# Antibody variants against a DUF721 domain-containing protein

The antibody Fv described here covers a mostly helical surface of a DUF721 domain-containing protein from the Cyanobacteriota/Melainabacteria group. Aromatic and aliphatic side chains lie among polar ones on this surface, and a neighbouring strand adds charged residues.

Target sequence: MAEKLGNILDGLNYGIGQTIKVCEQLNLWAGINDDRVKKNTEAVSIRKKVLIVLTSSSAWAQELTFLKVELIKKFNALARCEAIVDIKFSPKLVGDRHA

Starting Fv: VH: EVQLVQSGAEVKKPGASVKVSCKASGYTFDDYVIHWVRQAPGQGLEWIGYIFPELGLLTYARKFQGRVTMTADTSTSTVYMELSSLRSEDTAVYYCARFPDGRALGFRYWGQGTLVTVSS VL: DVQVTQSPSSLSASVGDRVTITCRSSQSLRDSDGINFLSWYLHKPGKAPQLLIYEASNLASGVPDRFSGSGSGTDFTLTISSLQPEDFATYYCQQTGHSSVTFGQGTKVEIK

The predicted pose of the binder on its target:
Amino acid sequence: MAEKLGNILDGLNYGIGQTIKVCEQLNLWAGINDDRVKKNTEAVSIRKKVLIVLTSSSAWAQELTFLKVELIKKFNALARCEAIVDIKFSPKLVGDRHA
Amino acid sequence: EVQLVQSGAEVKKPGASVKVSCKASGYTFDDYVIHWVRQAPGQGLEWIGYIFPELGLLTYARKFQGRVTMTADTSTSTVYMELSSLRSEDTAVYYCARFPDGRALGFRYWGQGTLVTVSS
Amino acid sequence: DVQVTQSPSSLSASVGDRVTITCRSSQSLRDSDGINFLSWYLHKPGKAPQLLIYEASNLASGVPDRFSGSGSGTDFTLTISSLQPEDFATYYCQQTGHSSVTFGQGTKVEIK
């Protein structure tokens, strides 16, 4: 009975702290790109150290996938740690992945 | 239909520069990276670098740093590759190339090639 | 820098032969989804290279099914199940998995 309230509060603080950390890391994406990349991309999540980035078209997703090793290096340099090990680029709209 | 059409053959002396053009058609020019690849006689394929016209973003292979310049002209849908301080070993066929639509990171589309001959 | 090495450098074969060419990368070409950024090309003098295989094993559009690719990580194979007269050419593997492009040295397939 007493355990429930304490455990709930700890879980809430942990969840809030993780959300703030992820938001701060997502903002680093804007810091490594020029305005045209920023206009055509949106960093949306990090899952298992994989950054998920939505793109405005499948062409952008394809070309940025080629560049991802350099983008990973730049991202982690700003984070000052190995925050991510990969980036997945996905077009925003249903069917954008079709050739 | 995607097409990449290159400028004609060139003959140059050592120490000169050459500028090869690659005119694109059949797709949205600014959205795709153009790569440059060459093949010297009796040699394999060698990557030179790329340009992303939308961004003006480019990278050159380490071997070509300081001698190669790539530019793009959106109004004519044309990419240029200029190689300076030419040597006889720069004699090669030069190709522009592009990735396909979709996720295949292999060169589906190629220009016809431009022979550059460097001779004394 | 990523190096890719083909074997053999050349081979002689007859029409109808099964041909196998290998490619070894100095670094893994497999991403976190298991996709291998390795392509195979056919190249004949006077023509632009032709994409045969992408992502190690996927047949490019318009390429006959006698061509196949296999392998993962660092070791890859191109197989021609029954060589045809038009298949006498030089073959290249290519990596695109490290924000760079590296071609193998090439394998020349000659008529016996």
């Amino acid at each position: 009975m007493a355990e429930k309230l304490g455990n709930i509060l700890d879980g809430l603080n942990y969840g809030i702290g993780q959300t703030i950390k992820v938001c701060e890391q997502l903002n680093l994406w804007a810091g490594i790109n020029d305005d045209r990349v920023k206009k055509n991309t949106e960093a949306v999540s990090i899952r298992k150290k994989v950054l998920i980035v939505l793109t405005s078209s499948s062409a952008w997703a394809q070309e940025l996938t080629f560049l991802k090793v350099e983008l990973i290096k730049k991202f982690n340099a700003l984070a000052r740690c190995e925050a991510i090990v990969d980036i997945k680029f996905s077009p925003k709209l249903v069917g954008d992945r079709h050739a | 239909e995607v097409q990449l059409v290159q400028s004609g053959a060139e003959v140059k002396k050592p120490g000169a520069s050459v500028k090869v053009s690659c005119k694109a058609s059949g797709y949205t020019f600014d959205d795709y990276v153009i790569h440059w690849v060459r093949q010297a006689p009796g040699q394999g394929l060698e990557w030179i670098g790329y340009i992303f016209p939308e961004l003006g973003l480019l990278t050159y292979a380490r071997k070509f740093q300081g001698r190669v310049t790539m530019t793009a002209d959106t109004s004519t849908s044309t990419v240029y590759m200029e190689l300076s301080s030419l040597r006889s070993e720069d004699t090669a066929v030069y190709y522009c190339a592009r990735f396909p639509d979709g996720r295949a990171l292999g060169f589906r589309y190629w220009g016809q090639g431009t022979l550059v001959t460097v001779s004394s | 820098d990523v190096q890719v090495t083909q074997s053999p450098s050349s081979l002689s074969a007859s029409v109808g032969d099964r041909v196998t060419i290998t490619c070894r990368s100095s670094q893994s070409l497999r991403d976190s989804d298991g996709i291998n950024f390795l392509s195979w090309y056919l190249h004949k003098p006077g023509k632009a290279p032709q994409l045969l295989i992408y992502e190690a094993s996927n047949l490019a559009s318009g390429v006959p099914d006698r061509f196949s690719g296999s392998g993962s990580g660092t070791d890859f194979t191109l197989t021609i199940s029954s060589l045809q007269p038009e298949d006498f050419a030089t073959y290249y593997c290519q990596q695109t998995g490290h924000s760079s492009v590296t071609f193998g040295q090439g394998t020349k397939v000659e008529i016996k």

All structures and effects here come from computational prediction of the interface, not from measurement. HC and LC mark the binder's heavy and light chains, and residues without a prefix belong to the target. Numbering is sequential along each chain. Each step modifies the baseline, the best design so far.

## Step 1

HC Leu55Val/HC Ala104Tyr shortens a CDR-H2 leucine resting on Arg36 and Trp60 and enlarges a CDR-H3 alanine that grazes Gln62. The modelled interaction gets much weaker, and the baseline stays. No reliable pose emerges, so lost reach from valine and crowding from tyrosine are only possible explanations.

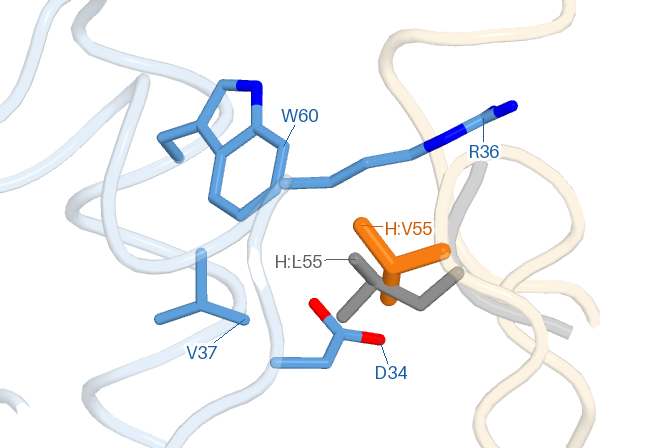
HC Leu55Val laid onto the baseline pose near Arg36, Val37 and Trp60, with the old side chain gray, the new one orange and target residues blue. Dashes in these pictures mark polar contacts in a single prediction; the text counts only contacts that most of the models share.

## Step 2

In HC Leu57Met/LC Asp33Arg, the CDR-H2 leucine has no consistent partner, while the CDR-L1 aspartate forms a salt bridge with Lys88. The modelled interaction gets stronger, and both replacements carry forward. HC Met57 brushes Leu67, and LC Arg33 lies against Lys88, close to the like charge of Lys68. These contacts do not readily explain the gain.

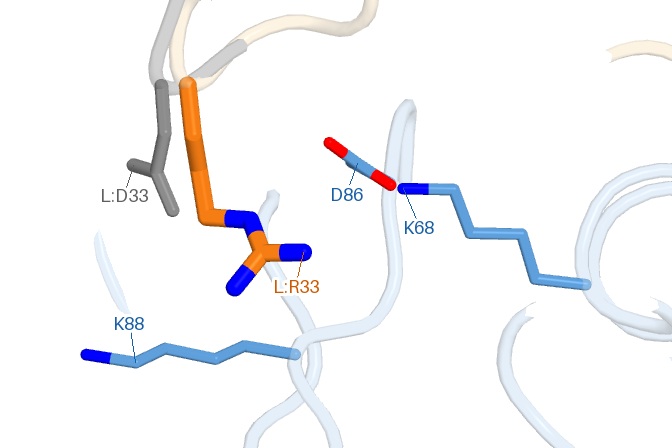
LC Asp33Arg with target Lys68, Asp86 and Lys88.

## Step 3

HC Tyr32Arg/HC Phe52Leu/HC Phe99Tyr changes an aromatic residue in each heavy-chain CDR. HC Tyr32 contacts Ala59, HC Phe52 covers Trp60 and Glu63, and HC Phe99 meets Phe66. The set is dropped because the modelled interaction becomes far weaker. The binder cannot be placed with confidence, perhaps because arginine and leucine lack the flat rings that fit against this helix.

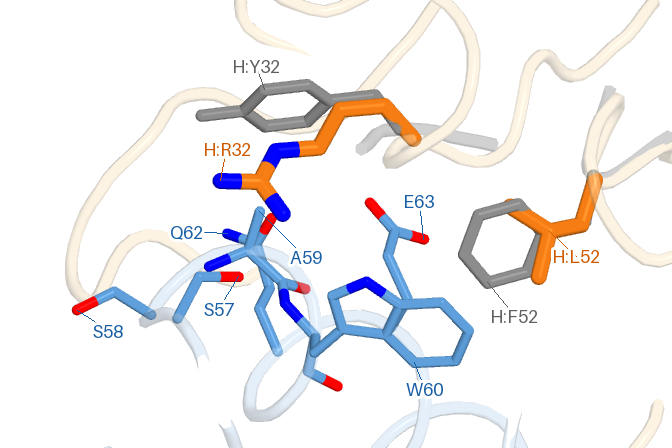
HC Tyr32Arg/HC Phe52Leu laid onto the baseline pose beside Ala59, Trp60 and Glu63.

## Step 4

HC Val33Gly/LC Phe37Tyr removes a CDR-H1 side chain touching Glu63 and adds a hydroxyl to a CDR-L1 ring touching Thr65 and Lys68. With a stronger modelled interaction, this variant becomes the baseline.

Glu63 now forms hydrogen bonds with the HC Gly33 backbone and with HC Tyr50, while LC Tyr37 keeps only the Thr65 contact. Removing valine plausibly lets the carboxylate reach these donors, though neither replacement is tested alone.

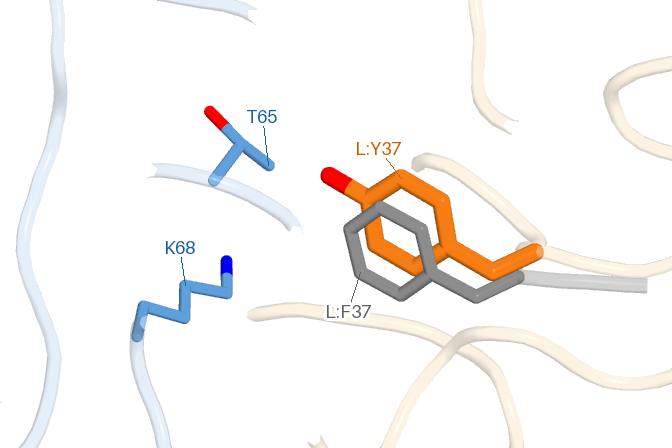
LC Phe37Tyr with target Thr65 and Lys68.

## Step 5

HC Tyr32Asn/LC Asp31Arg/LC Ser32His replaces the ring on Ala59, an aspartate salt-bridged to Lys68 and a serine hydrogen-bonded to Asp86. The modelled interaction weakens sharply, leaving the baseline unchanged.

In a shifted pose, HC Asn32 only skims Glu63, LC Arg31 has no stable partner, and LC His32 reaches Phe89 and Pro91. HC Pro100 also loses its backbone hydrogen bond to Gln62. Disturbing contacts on both chains may let the Fv slide.

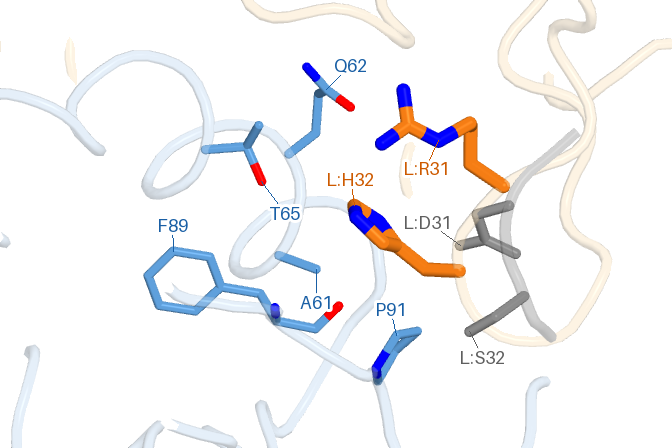
LC Ser32His/LC Asp31Arg near Thr65, Phe89 and Pro91, with the old binder laid onto the new pose.

## Step 6

HC Tyr50Phe/LC Ser32Asp alters a CDR-H2 tyrosine that hydrogen-bonds to Glu63 and lies on Phe66 and Leu67, along with the serine bonded to Asp86. The result is a much weaker modelled interaction, and neither is kept.

HC Phe50 still packs but cannot donate a hydrogen bond, and LC Asp32 makes no lasting contact. The pose moves, breaking the salt bridge from HC Glu54 to Arg36. Both the missing hydroxyl and repulsion between LC Asp32 and Asp86 could contribute.

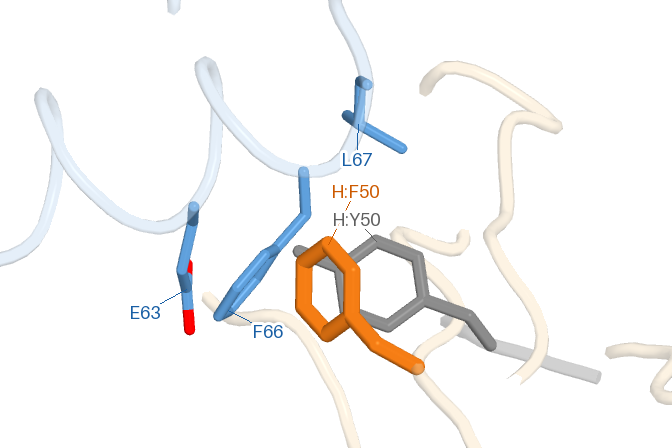
HC Tyr50Phe with target Glu63, Phe66 and Leu67.

## Step 7

HC Gly33Arg/HC Arg103His/LC Gly97Glu changes the glycine bonded to Glu63, a CDR-H3 arginine grazing Gln62 and a CDR-L3 glycine grazing Val69. The modelled interaction gets far weaker, so the baseline holds. The prediction settles on no dependable pose. Although arginine complements the charge of Glu63, HC position 33 probably has too little room for it.

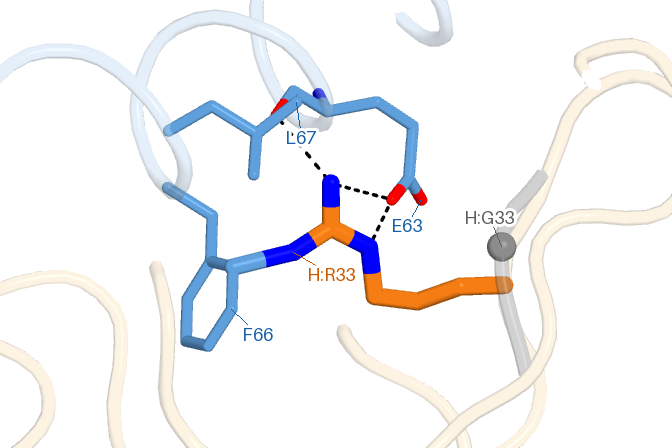
HC Gly33Arg with target Glu63, Phe66 and Leu67.

## Step 8

In HC Gly102Leu/LC Ser99Asp, the CDR-H3 glycine lightly touches Ser58 and Gln62. The CDR-L3 serine hydrogen-bonds to the backbone of Phe66, Leu67, Val69 and Glu70. This pair greatly weakens the modelled interaction and is discarded. Its pose is uncertain, but either larger side chain may crowd the interface, and aspartate would be a poor partner for backbone carbonyls.

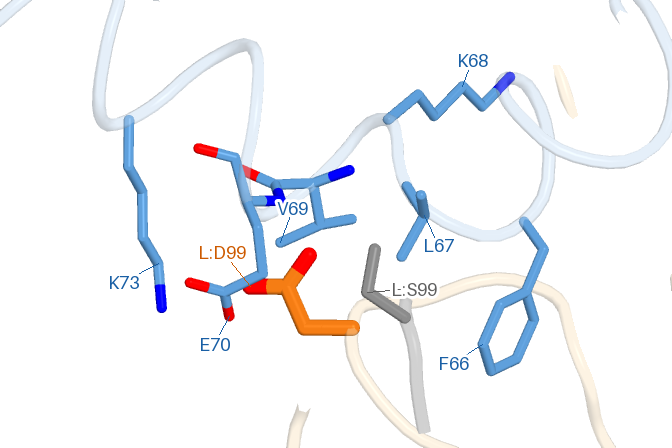
LC Ser99Asp laid onto the baseline pose beside the target stretch from Phe66 to Glu70.

## Step 9

HC Tyr50Ile/HC Leu58Ile exchanges the tyrosine engaging Glu63, Phe66 and Leu67, plus a CDR-H2 leucine with no regular target contact. The baseline is retained, as the modelled interaction gets much weaker. No trustworthy pose is available. Isoleucine offers neither ring nor hydroxyl, which makes the loss of HC Tyr50 the likelier cause.

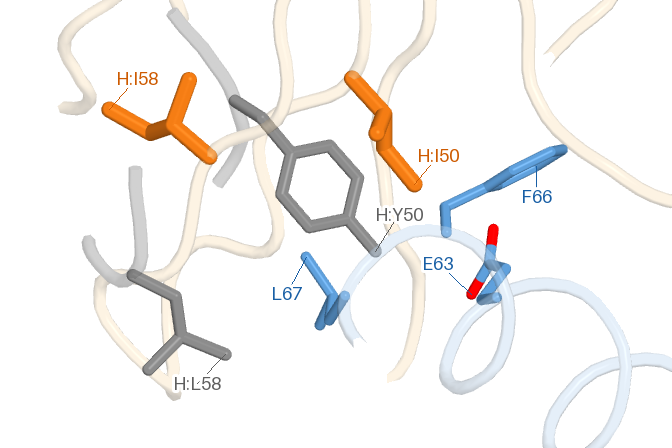
HC Tyr50Ile/HC Leu58Ile with target Glu63, Phe66 and Leu67.

## Step 10

HC Tyr32Met/HC Leu55Gly replaces the ring on Ala59 and removes the leucine side chain lying against Arg36. A far weaker modelled interaction follows, and the pair is set aside.

The binder shifts, with HC Met32 on Trp60 and Glu63 and HC Gly55 scarcely reaching Asp34. HC Phe52 leaves Glu63, and HC Pro100 loses its bond to Gln62. Together with steps 1, 3 and 5, this suggests that the tyrosine and a sizeable side chain at HC position 55 help seat the Fv.

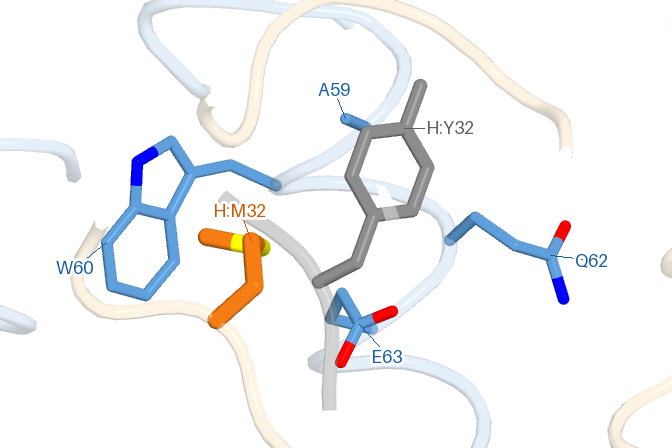
HC Tyr32Met with target Ala59, Trp60, Gln62 and Glu63.

## Step 11

HC His35Phe/HC Leu105His/LC Ser32His alters a histidine on Phe66, a leucine spanning Gln62, Thr65 and Phe66, and the serine bonded to Asp86. The modelled interaction becomes much weaker, and the baseline stands. No convincing pose results. A bulkier ring and a more polar neighbour might spoil the fit around Phe66, but LC Ser32His, shared with step 5, could also be responsible.

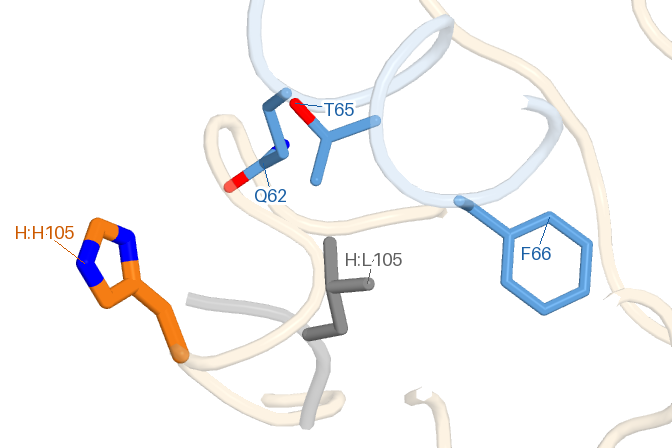
HC Leu105His laid onto the baseline pose near Gln62, Thr65 and Phe66.

## Step 12

HC Glu54Tyr/HC Pro100Arg/LC Arg33Asp changes a CDR-H2 glutamate salt-bridged to Arg36, a CDR-H3 proline whose backbone bonds to Gln62, and the arginine against Lys88. The modelled interaction gets stronger, and all three enter the baseline.

HC Tyr54 lies on Arg36 and Trp60 and makes a backbone hydrogen bond to Arg36. HC Arg100 preserves the Gln62 bond, and LC Asp33 restores the Lys88 salt bridge. Elsewhere, framework HC Trp47 meets Phe66, while LC Asp31 loses its bridge to Lys68. Aromatic packing and better charge pairing at Lys88 may both help.

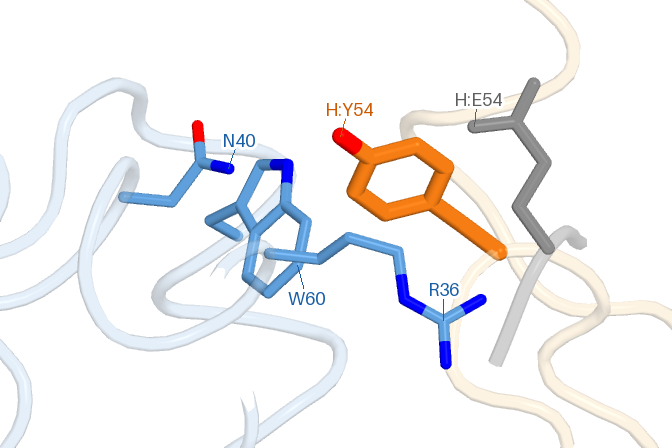
HC Glu54Tyr with target Arg36, Asn40 and Trp60.

## Step 13

HC Gly33Leu/LC Ser99Val puts aliphatic side chains in place of the glycine bonded to Glu63 and the serine now bonded to the backbone of Phe66, Lys68 and Val69. The modelled interaction gets far weaker, and neither carries forward.

HC Leu33 keeps the backbone bond and presses on Glu63 and Phe66, but Glu63 loses its HC Tyr50 hydrogen bond and its HC Phe52 contact. LC Val99 touches Leu67, Val69 and Glu70 without hydrogen bonding. Bulk at HC position 33 appears to disrupt the arrangement from step 4, and valine may add crowding of its own.

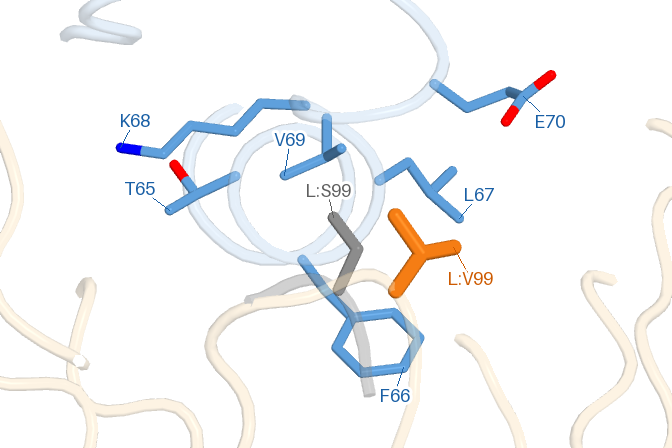
LC Ser99Val beside the target stretch from Thr65 to Glu70.

## Step 14

HC Leu55Ile/HC Ala104Gly/LC Ser99Gly reshapes a leucine now on Val37 and Trp60, and trims both the alanine grazing Gln62 and the serine bonded to the target backbone. The modelled interaction grows stronger, making this the baseline.

HC Ile55 retains the leucine's contacts, and the backbones of HC Gly104 and HC Leu105 gain hydrogen bonds to Gln62. LC Gly99 only brushes Phe66 and Val69, so the serine's bonds seem dispensable. Glycine may allow CDR-H3 to close around the Gln62 amide, although its contribution is not isolated.

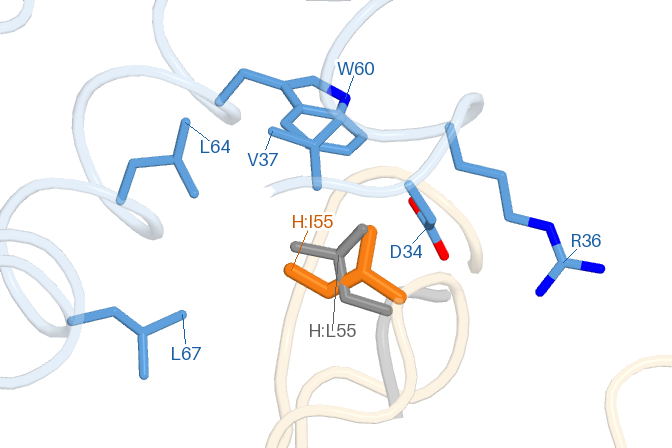
HC Leu55Ile with target Arg36, Val37, Trp60 and Leu64.

## Step 15

HC Tyr54Gln/LC Thr96Trp replaces the ring on Arg36 and Trp60 and a CDR-L3 threonine that just reaches Phe66. The modelled interaction is much weaker, so the baseline remains.

HC Gln54 keeps the backbone bond and the Trp60 contact but no longer packs against Arg36, while LC Trp96 rests on Phe66. HC Asp31 loses its hold on Trp60, and HC Tyr32 leaves Glu63. Reduced packing around Trp60, the bulk of the new indole, or both could account for the loss.

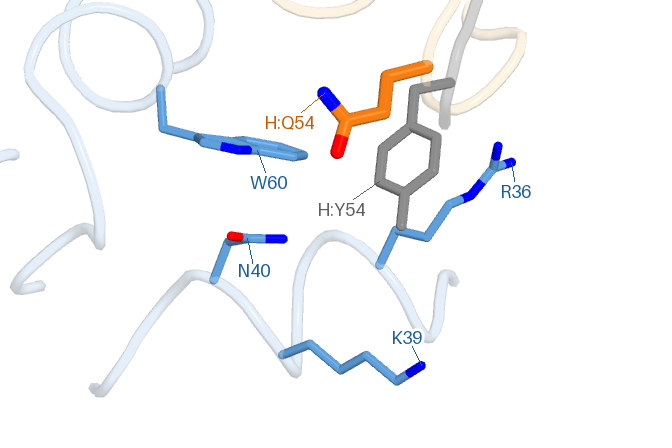
HC Tyr54Gln with target Arg36, Lys39, Asn40 and Trp60.

## Step 16

HC Tyr54Gln/HC Phe99His/HC Arg103Leu changes the same tyrosine on Arg36 and Trp60, a phenylalanine covering Gln62, Glu63 and Phe66, and the arginine grazing Gln62. The modelled interaction gets weaker, and the set is not adopted.

HC Gln54 contacts both Arg36 and Trp60. HC His99 hydrogen-bonds to Glu63 but gives up Phe66, and HC Leu103 reaches Ser58, Pro91 and Arg97. HC Asp31 and HC Tyr32 lose the same contacts as in step 15, suggesting that HC Tyr54 helps position CDR-H1.

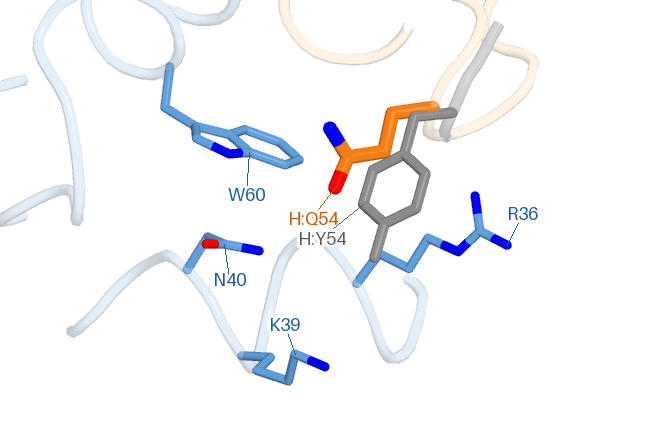
HC Tyr54Gln in this variant, beside target Arg36, Lys39, Asn40 and Trp60.

## The best-ranked design

The step 14 variant ranks highest, with a modelled interaction far stronger than that of the starting Fv. Its HC carries Val33Gly/Glu54Tyr/Leu55Ile/Leu57Met/Pro100Arg/Ala104Gly, and its LC carries Phe37Tyr/Ser99Gly.

Final Fv: VH: EVQLVQSGAEVKKPGASVKVSCKASGYTFDDYGIHWVRQAPGQGLEWIGYIFPYIGMLTYARKFQGRVTMTADTSTSTVYMELSSLRSEDTAVYYCARFRDGRGLGFRYWGQGTLVTVSS VL: DVQVTQSPSSLSASVGDRVTITCRSSQSLRDSDGINYLSWYLHKPGKAPQLLIYEASNLASGVPDRFSGSGSGTDFTLTISSLQPEDFATYYCQQTGHGSVTFGQGTKVEIK

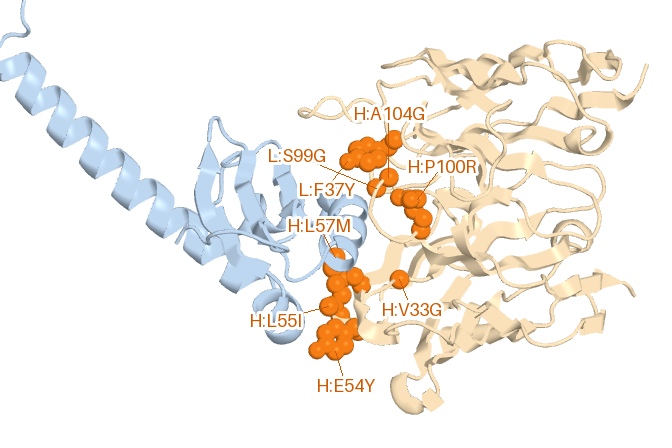
The whole final complex, with the target pale blue, the binder pale orange and side chains that differ from the start as orange spheres.

## What this target wants from a binder

Because replacements always come in groups, preferences at single positions are inferences. The predictions favor a heavy-chain grip on the helix from Ala59 to Leu67. Phe66 is enclosed by HC His35, HC Trp47, HC Tyr50, HC Phe99, HC Leu105 and LC Val101. The patch formed by Arg36, Val37 and Trp60 suits rings at HC positions 52 and 54 and leucine or isoleucine at HC position 55. HC Tyr32 covers Ala59, while HC Met57 lies across Leu67, Glu70 and Leu71.

Around the helix's polar residues, the predictions favor small residues that expose the binder's backbone. HC Gly33 joins the HC Tyr50 hydroxyl in holding Glu63, and a CDR-H3 loop containing HC Gly102 and HC Gly104 hydrogen-bonds to Gln62. LC position 99 suits glycine or serine. LC Asp33 pairs with Lys88, though gains accompany both its removal and its return.

The predictions disfavor bulk at HC positions 33, 102 and 104 or LC positions 96 and 99, a shortened side chain at HC position 55, histidine or aspartate at LC position 32, and loss of the tyrosines at HC positions 32, 50 and 54.